# Antibody variants against small ribosomal subunit protein uS8

The target was small ribosomal subunit protein uS8 from *Rhodopseudomonas palustris*.

Target sequence: MSTHDPISDLITRIRNAQMRSKSKVSTPGSRMRASVLEVLKSEGYIRGYASVEHPSGRSELEIELKYFDGEPVIREIERVSRPGRRVYASVKNLPRVNNGLGISVLSTPKGIMADHDARDANVGGEVLFTVF

Starting antibody Fv, numbered sequentially along each chain: VH: QITLKESGPTLVKPTQTLTLTCTFSGFSPTAKRMVASWIRQPPGKALEWLALITYNDDTANNPSLKSRLTVTKDTSKNQVVLTMTNMDPVDTATYYCARIGPLLPFLYWGQGTLVTVSS VL: DIQMTQSPSSLSTSVGDRVTITCRASQGIRRFLAWYQQKPGKAPKLLIYEASSLRSGVASRFSGSGSGTDFTFTISSLQPEDVATYFCQQFSKGTWTFGQGTKLEIK

Predicted structure:
């Protein structure tokens, strides 16, 4: 019924849809998932997302995937922090992903954001995943 | 249509500083996932990556040339600028600017500009 | 840091022949390798990225394969317009290095 790790589920849905060259993929609606997708959109990894409400009252987020020349723009997307093994980083210890060509996505006291935004805001947090 | 064009001096004396400008058309240097890069090629030799700058101003330089290179952006002019200090005749090469595509290979290249370093 | 060794350095063959060029990385780079064509006086042109993915608009006679440290670029049937120098390039680990090139000529 419920997902044990909603971020891992989101990442897996995106990865599988990209392997099949799908233009869209759905995920259950939640504030956390929407915040993650907003970072992915603002960083240019997806074209966008939209909330979809079904007649049952269930909400979903429909993700528009991004491709260049037929290949997925997201090259790698990897879970870092997991239930049972959380990973945190301070601003000082927050490594760059591929010299800044990729990003880490963090949950911070100031919201879910990319690593470069966390550095600008001088906040650390939980490292949710990396994308490249 | 996306184009890049290099401009700057074609002759530089040893020890001088080279400044090259790459002017972009068809996209902004602040566009998300934009990465601009400088590459050079000595006559008849292999390509050598020099430096990059990202849309959020992260930079990386070739470690063998690290202290000699600075890359900056001028977003009001759609330009990326390479500064390379202490030029030497071995630095004679064609200098290209290039954009890294969303999949990270060098997808768009300028036509290049030959810079000769001699007294 | 990651060195790319390309073989052969030059190759002369006939129209219609199969051409094979190899590239070896000094460290594992998974599939983060591209192949470029460069004609005299021109900027390089991207042919293949991620070892095997053909750039849109590139002729199907060009192909690439490999992963890890050993990579191969192939022209299935050489055409006169394929006379050029070919380079591999790794883009792993935040620095980029190129192979030294293979000059391809027609007999």
């Amino acid at each position: 019924m419920s997902t044990h790790d909603p971020i891992s589920d989101l990442i897996t849905r995106i990865r599988n849809a990209q392997m099949r060259s799908k233009s869209k993929v759905s995920t259950p609606g939640s504030r956390m998932r929407a915040s993650v997708l907003e970072v992915l959109k603002s960083e240019g990894y997806i074209r966008g997302y939209a909330s979809v409400e079904h007649p049952s009252g269930r909400s979903e987020l429909e993700i528009e995937l991004k491709y260049f020349d037929g290949e997925p723009v997201i090259r790698e997307i990897e879970r870092v922090s997991r239930p049972g093994r959380r990973v945190y980083a301070s601003v000082k210890n927050l490594p760059r992903v591929n010299n800044g060509l990729g990003i880490s996505v963090l949950s911070t006291p100031k919201g879910i954001m990319a690593d470069h935004d966390a550095r600008d805001a001088n906040v650390g947090g939980e490292v949710l995943f990396t994308v490249f | 249509q996306i184009t890049l064009k290099e401009s700057g001096p074609t002759l530089v004396k040893p020890t001088q500083t080279l400044t090259l400008t790459c002017t972009f058309s068809g996209f902004s240097p602040t566009a998300k996932r934009m990465v601009a890069s400088w590459i050079r090629q000595p006559p008849g030799k292999a390509l050598e990556w020099l430096a990059l700058i990202t849309y959020n101003d992260d930079t990386a330089n070739n470690p063998s040339l690290k202290s000699r290179l600075t890359v900056t952006k001028d977003t009001s002019k759609n330009q990326v600028v390479l500064t390379m200090t202490n030029m030497d005749p071995v630095d004679t090469a064609t200098y290209y600017c290039a954009r890294i595509g969303p999949l990270l290979p060098f997808l768009y290249w300028g036509q290049g500009t030959l810079v000769t370093v001699s007294s | 840091d990651i060195q790319m060794t390309q073989s052969p350095s030059s190759l002369s063959t006939s129209v219609g022949d199969r051409v094979t060029i190899t590239c070896r990385a000094s460290q594992g780079i998974r599939r983060f390798l591209a192949w470029y064509q460069q004609k005299p006086g021109k900027a390089p042109k991207l042919l293949i990225y991620e070892a095997s993915s053909l750039r849109s608009g590139v002729a199907s006679r060009f192909s690439g394969s490999g992963s890890g440290t050993d990579f191969t670029f192939t022209i299935s049937s050489l055409q006169p317009e394929d006379v050029a120098t070919y380079f591999c390039q790794q883009f792993s680990k935040g620095t980029w290095t190129f192979g030294q090139g293979t000059k391809l000529e027609i007999k």

Every structure and outcome below was computed, and nothing was measured.

## Round 1: heavy L104F, light F32Y

Heavy L104F with light F32Y improved predicted binding over the start, and this variant became the current lead. In CDR-H3, leucine had touched only target F132, whereas the larger phenylalanine also reached R75 and L101. In CDR-L1, light Y32 left target F132 to lie against R75, and its hydroxyl allowed a hydrogen bond to E76. Either swap could have contributed.

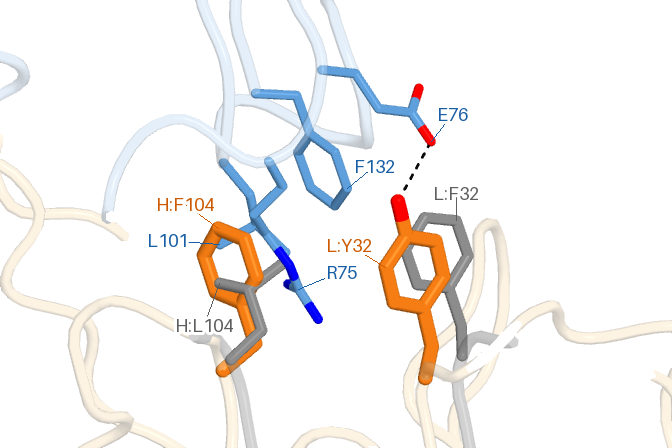
Heavy L104F and light F32Y, with old side chains gray, new ones orange, and target R75, E76, L101 and F132 blue. Throughout, dashed lines are the polar contacts of just the one model drawn; a bond that most other predictions lack is treated as absent in the text.

## Round 2: heavy A60S, light S53R

Heavy A60S with light S53R ranked worse than the current lead. The serine added a hydrogen bond to target N99, and the arginine replaced a hydrogen bond to target E71 with a salt bridge. However, heavy L103 lost its backbone bond to target R75, and light Y49 lost target F68, which may have outweighed the gains.

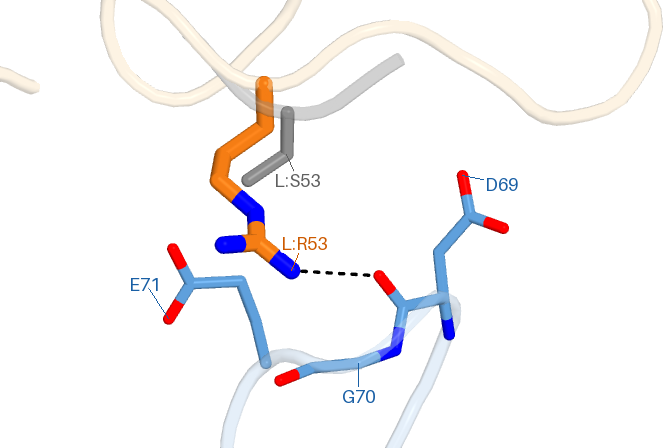
Light S53R beside target D69, G70 and E71.

## Round 3: heavy R33I/F104Y

Computed binding went down sharply with heavy R33I/F104Y. In CDR-H1, heavy R33 had rested against target E43, G44 and Y45 and hydrogen-bonded to Y45, which an isoleucine side chain cannot do. The variant could not be placed reliably on the target, so there were no new contacts to interpret.

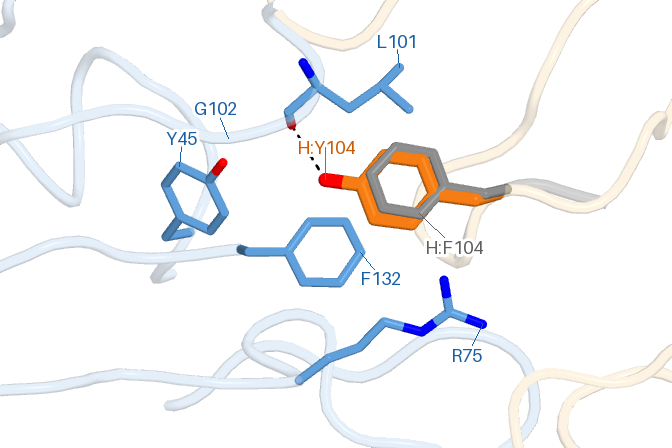
Heavy F104Y with target Y45, R75, L101 and F132.

## Round 4: heavy F104Y, light E50D

Heavy F104Y with light E50D left predicted binding essentially unchanged, and the current lead stayed. The tyrosine gave up target R75 but bonded to the backbone of L101. The aspartate kept the salt bridge to target R75 while sitting near the like-charged E71. Tolerance of tyrosine here suggested that heavy R33I had been the main liability in round 3.

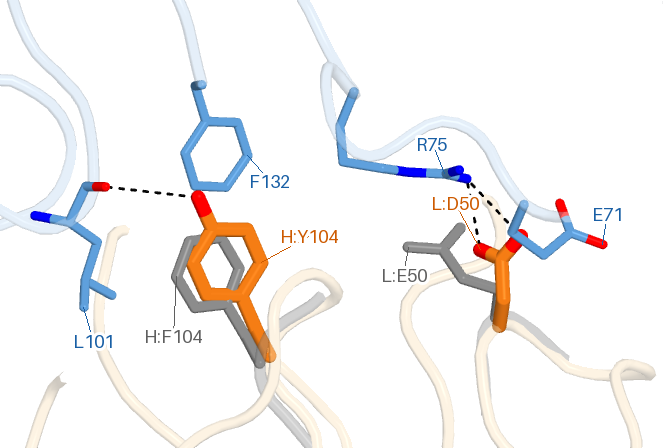
Heavy F104Y and light E50D among target E71, R75, L101 and F132.

## Round 5: heavy Y55F, light Y32R

The variant carrying heavy Y55F and light Y32R was less likely to bind, by the model. Removing the hydroxyl in CDR-H2 cost hydrogen bonds to target E43 and H116. Light R32 formed a salt bridge with target E76 but brought positive charge close to R75. Both effects were plausible penalties.

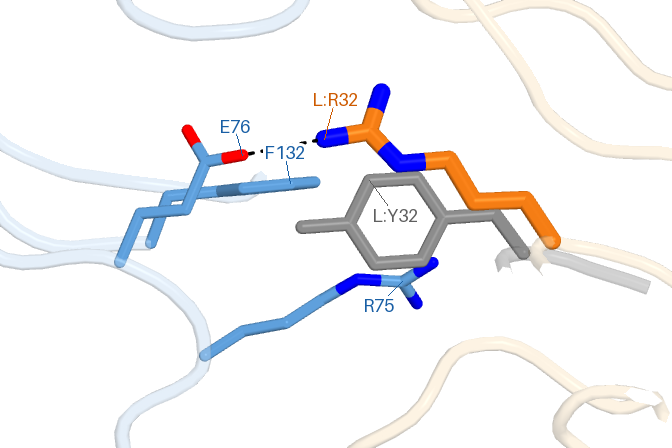
Light Y32R near target R75, E76 and F132.

## Round 6: heavy L103N, light G94T

Heavy L103N with light G94T reduced predicted binding. The leucine had fitted against target F68, E71, V73 and R75; the polar asparagine gained hydrogen bonds to the target backbone but packed only against V73. Neighbouring heavy F104 also left target R75, L101 and F132 for F68. Light position 94 only grazed the target before and after.

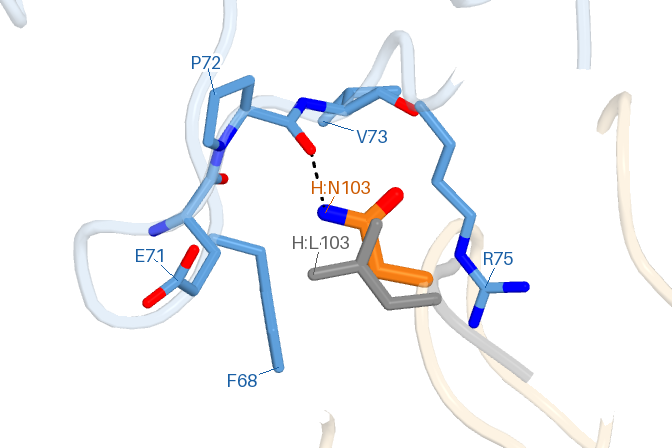
Heavy L103N with target F68, E71, P72, V73 and R75.

## Round 7: heavy R33Y/N56Y/P102M

Heavy R33Y/N56Y/P102M ranked below the current lead. Heavy Y33 bonded to the target backbone but lost Y45. Heavy Y56 bonded to target E43 and H116, while heavy Y55 lost its own bond to E43. The methionine added target V73, yet heavy L107 lost target F68. The new contacts apparently came at the expense of existing ones.

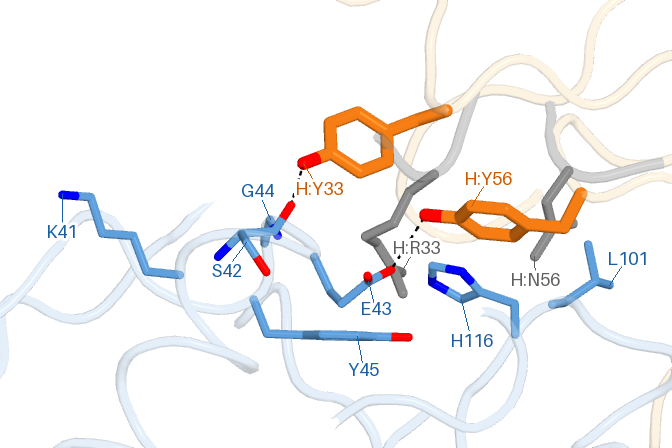
Heavy R33Y/N56Y around target S42, E43, G44, Y45 and H116.

## Round 8: heavy L103N/F104Y, light K93G

With heavy L103N/F104Y and light K93G, computed binding fell. The asparagine kept the backbone bond to target R75 but none of the leucine's packing. The tyrosine retained the phenylalanine's partners, and light position 93 remained marginal. As in round 6, losing the nonpolar side chain at heavy 103 was a likely cost.

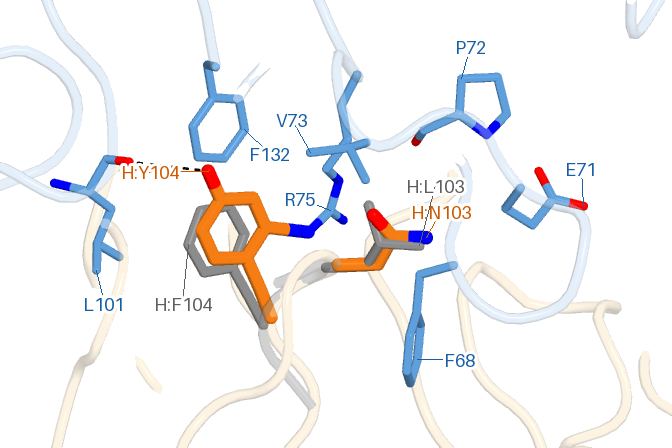
Heavy L103N/F104Y beside target F68, V73, R75, L101 and F132.

## Round 9: heavy A60I/L103I/F104I

Predicted binding was reduced by heavy A60I/L103I/F104I. Heavy I60 still met target N99, but heavy I103 kept only target F68, and heavy I104 had no stable contact. Isoleucine is nonpolar but branches close to the backbone, so shape as well as hydrophobicity probably mattered in CDR-H3.

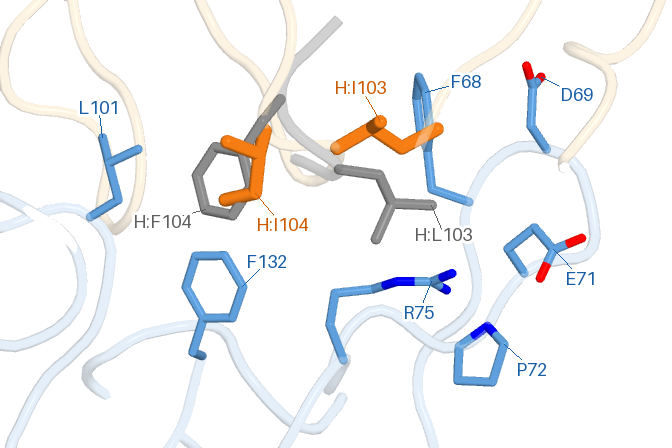
Heavy L103I/F104I with target F68, E71, R75, L101 and F132.

## Round 10: heavy F104M, light R30Y/S56T

Heavy F104M with light R30Y/S56T ranked worse. Methionine reached the same target residues as phenylalanine, and light T56 added a hydrogen bond to target D69. Light Y30, however, lost the arginine's salt bridge to target E76. That loss, or the missing ring at heavy 104, may have been responsible.

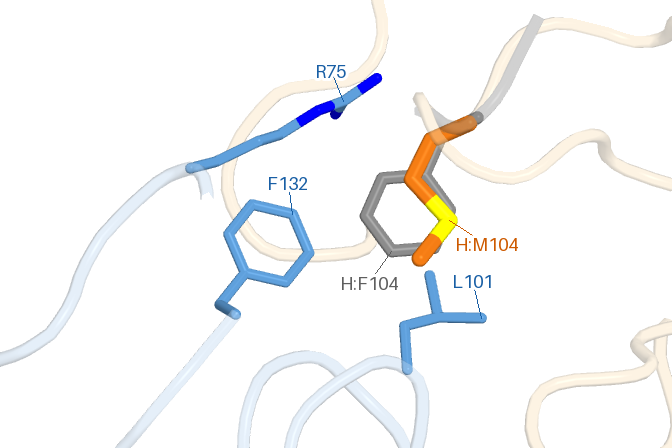
Heavy F104M against target R75, L101 and F132.

## Round 11: heavy F104W, light W96D

Heavy F104W with light W96D made binding less likely in the model. Both original side chains had touched target L101, and neither replacement did; heavy L52 lost it too. A short, charged aspartate was probably a poor partner for this nonpolar patch, although the bulkier tryptophan may also have interfered.

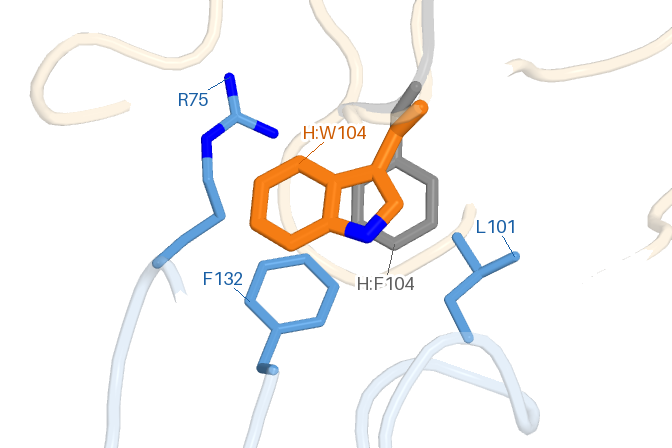
Heavy F104W near target R75, L101 and F132.

## Round 12: heavy N56S/P102E, light F91S

Computed binding went up with heavy N56S/P102E and light F91S, which were carried into the current lead. The glutamate kept the proline's contact with target F68, reached V73 and formed a salt bridge with K66. In CDR-L3, light S91 replaced packing against target R75 with hydrogen bonds. Heavy S56 simply maintained contact with target H116. The new polar pairings offered a likely explanation, though no swap was tested alone.

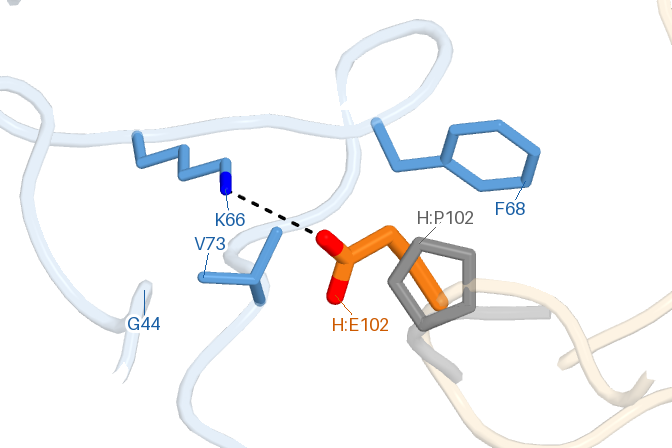
Heavy P102E among target G44, K66, F68 and V73.

## Round 13: light S56F/G94R

Light S56F/G94R ranked worse than the updated lead. Light F56 gained a backbone bond to target D69, which the serine had only brushed. Light R94, like the glycine, hydrogen-bonded to target N99, and also lay against it. These contacts did not explain the decline.

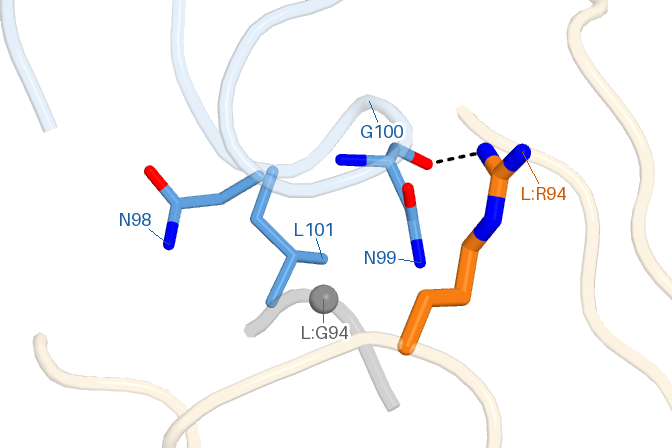
Light G94R beside target N98, N99, G100 and L101.

## Round 14: heavy L107H, light S91D

Predicted binding was about the same with heavy L107H and light S91D, and neither swap was kept. The aspartate made a salt bridge to target R75, but the histidine lost target F68, and heavy L103 lost its hold on R75. Gains and losses may have cancelled.

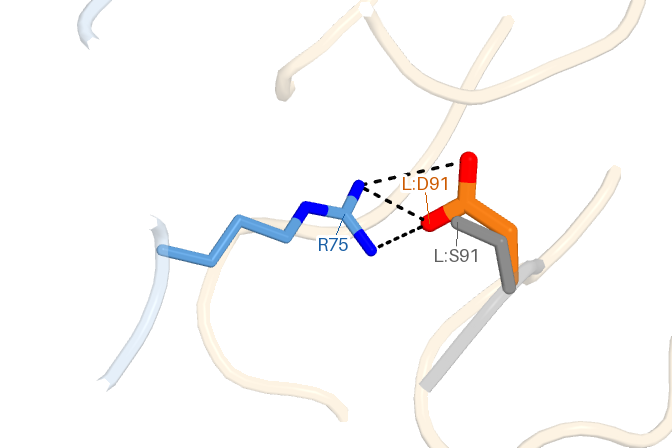
Light S91D with target R75.

## Round 15: light R30K/W96F

Light R30K/W96F ranked better and became the current lead. Lysine preserved the salt bridge to target E76, and phenylalanine preserved an aromatic contact with target L101. Light E50 newly touched target E71, but such similar contacts gave no clear reason for the improvement.

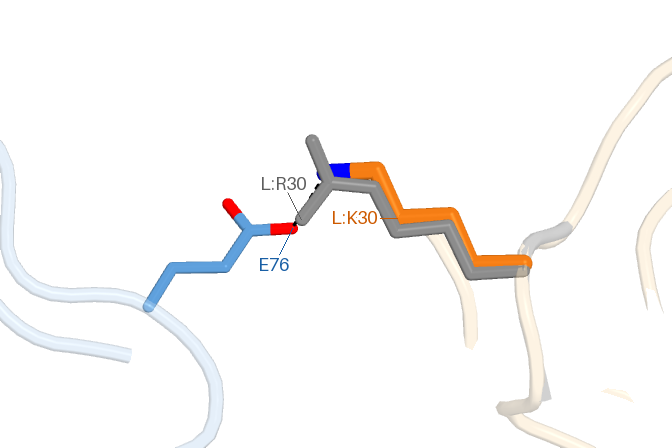
Light R30K with target E76.

## Heavy N56S/P102E/L104F with light R30K/F32Y/F91S/W96F

The best design overall combined the swaps of rounds 1, 12 and 15. It ranked far better than the start, and its interface was predicted with confidence.

Its sequence: VH: QITLKESGPTLVKPTQTLTLTCTFSGFSPTAKRMVASWIRQPPGKALEWLALITYSDDTANNPSLKSRLTVTKDTSKNQVVLTMTNMDPVDTATYYCARIGELFPFLYWGQGTLVTVSS VL: DIQMTQSPSSLSTSVGDRVTITCRASQGIKRYLAWYQQKPGKAPKLLIYEASSLRSGVASRFSGSGSGTDFTFTISSLQPEDVATYFCQQSSKGTFTFGQGTKLEIK

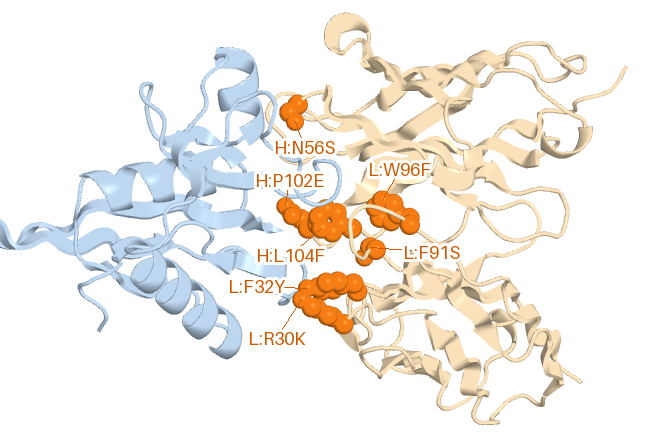
The whole complex, with the target pale blue, the binder pale orange and side chains differing from the start as orange spheres.

The predictions favored a nonpolar centre: leucine at heavy 103 against target V73 and R75, phenylalanine at heavy 104 across target R75, L101 and F132 (tyrosine appeared tolerable), and an aromatic ring at light 96 on target L101.

Around it they favored complementary charges, with glutamate at heavy 102 for target K66, an acid at light 50 for target R75, and a base at light 30 for target E76. The best design also placed hydroxyls at light 32, light 91 and heavy 55, facing target E76, R75 and E43 respectively, and retained heavy R33 along target E43 to Y45.

The predictions disfavored variants that replaced heavy R33, put asparagine at heavy 103 or isoleucine at heavy 103 and 104, or introduced arginine at light 32 or aspartate at light 96. Because swaps always came in combination, each preference remained an inference. Added polar contacts often failed to raise predicted binding when existing packing was lost.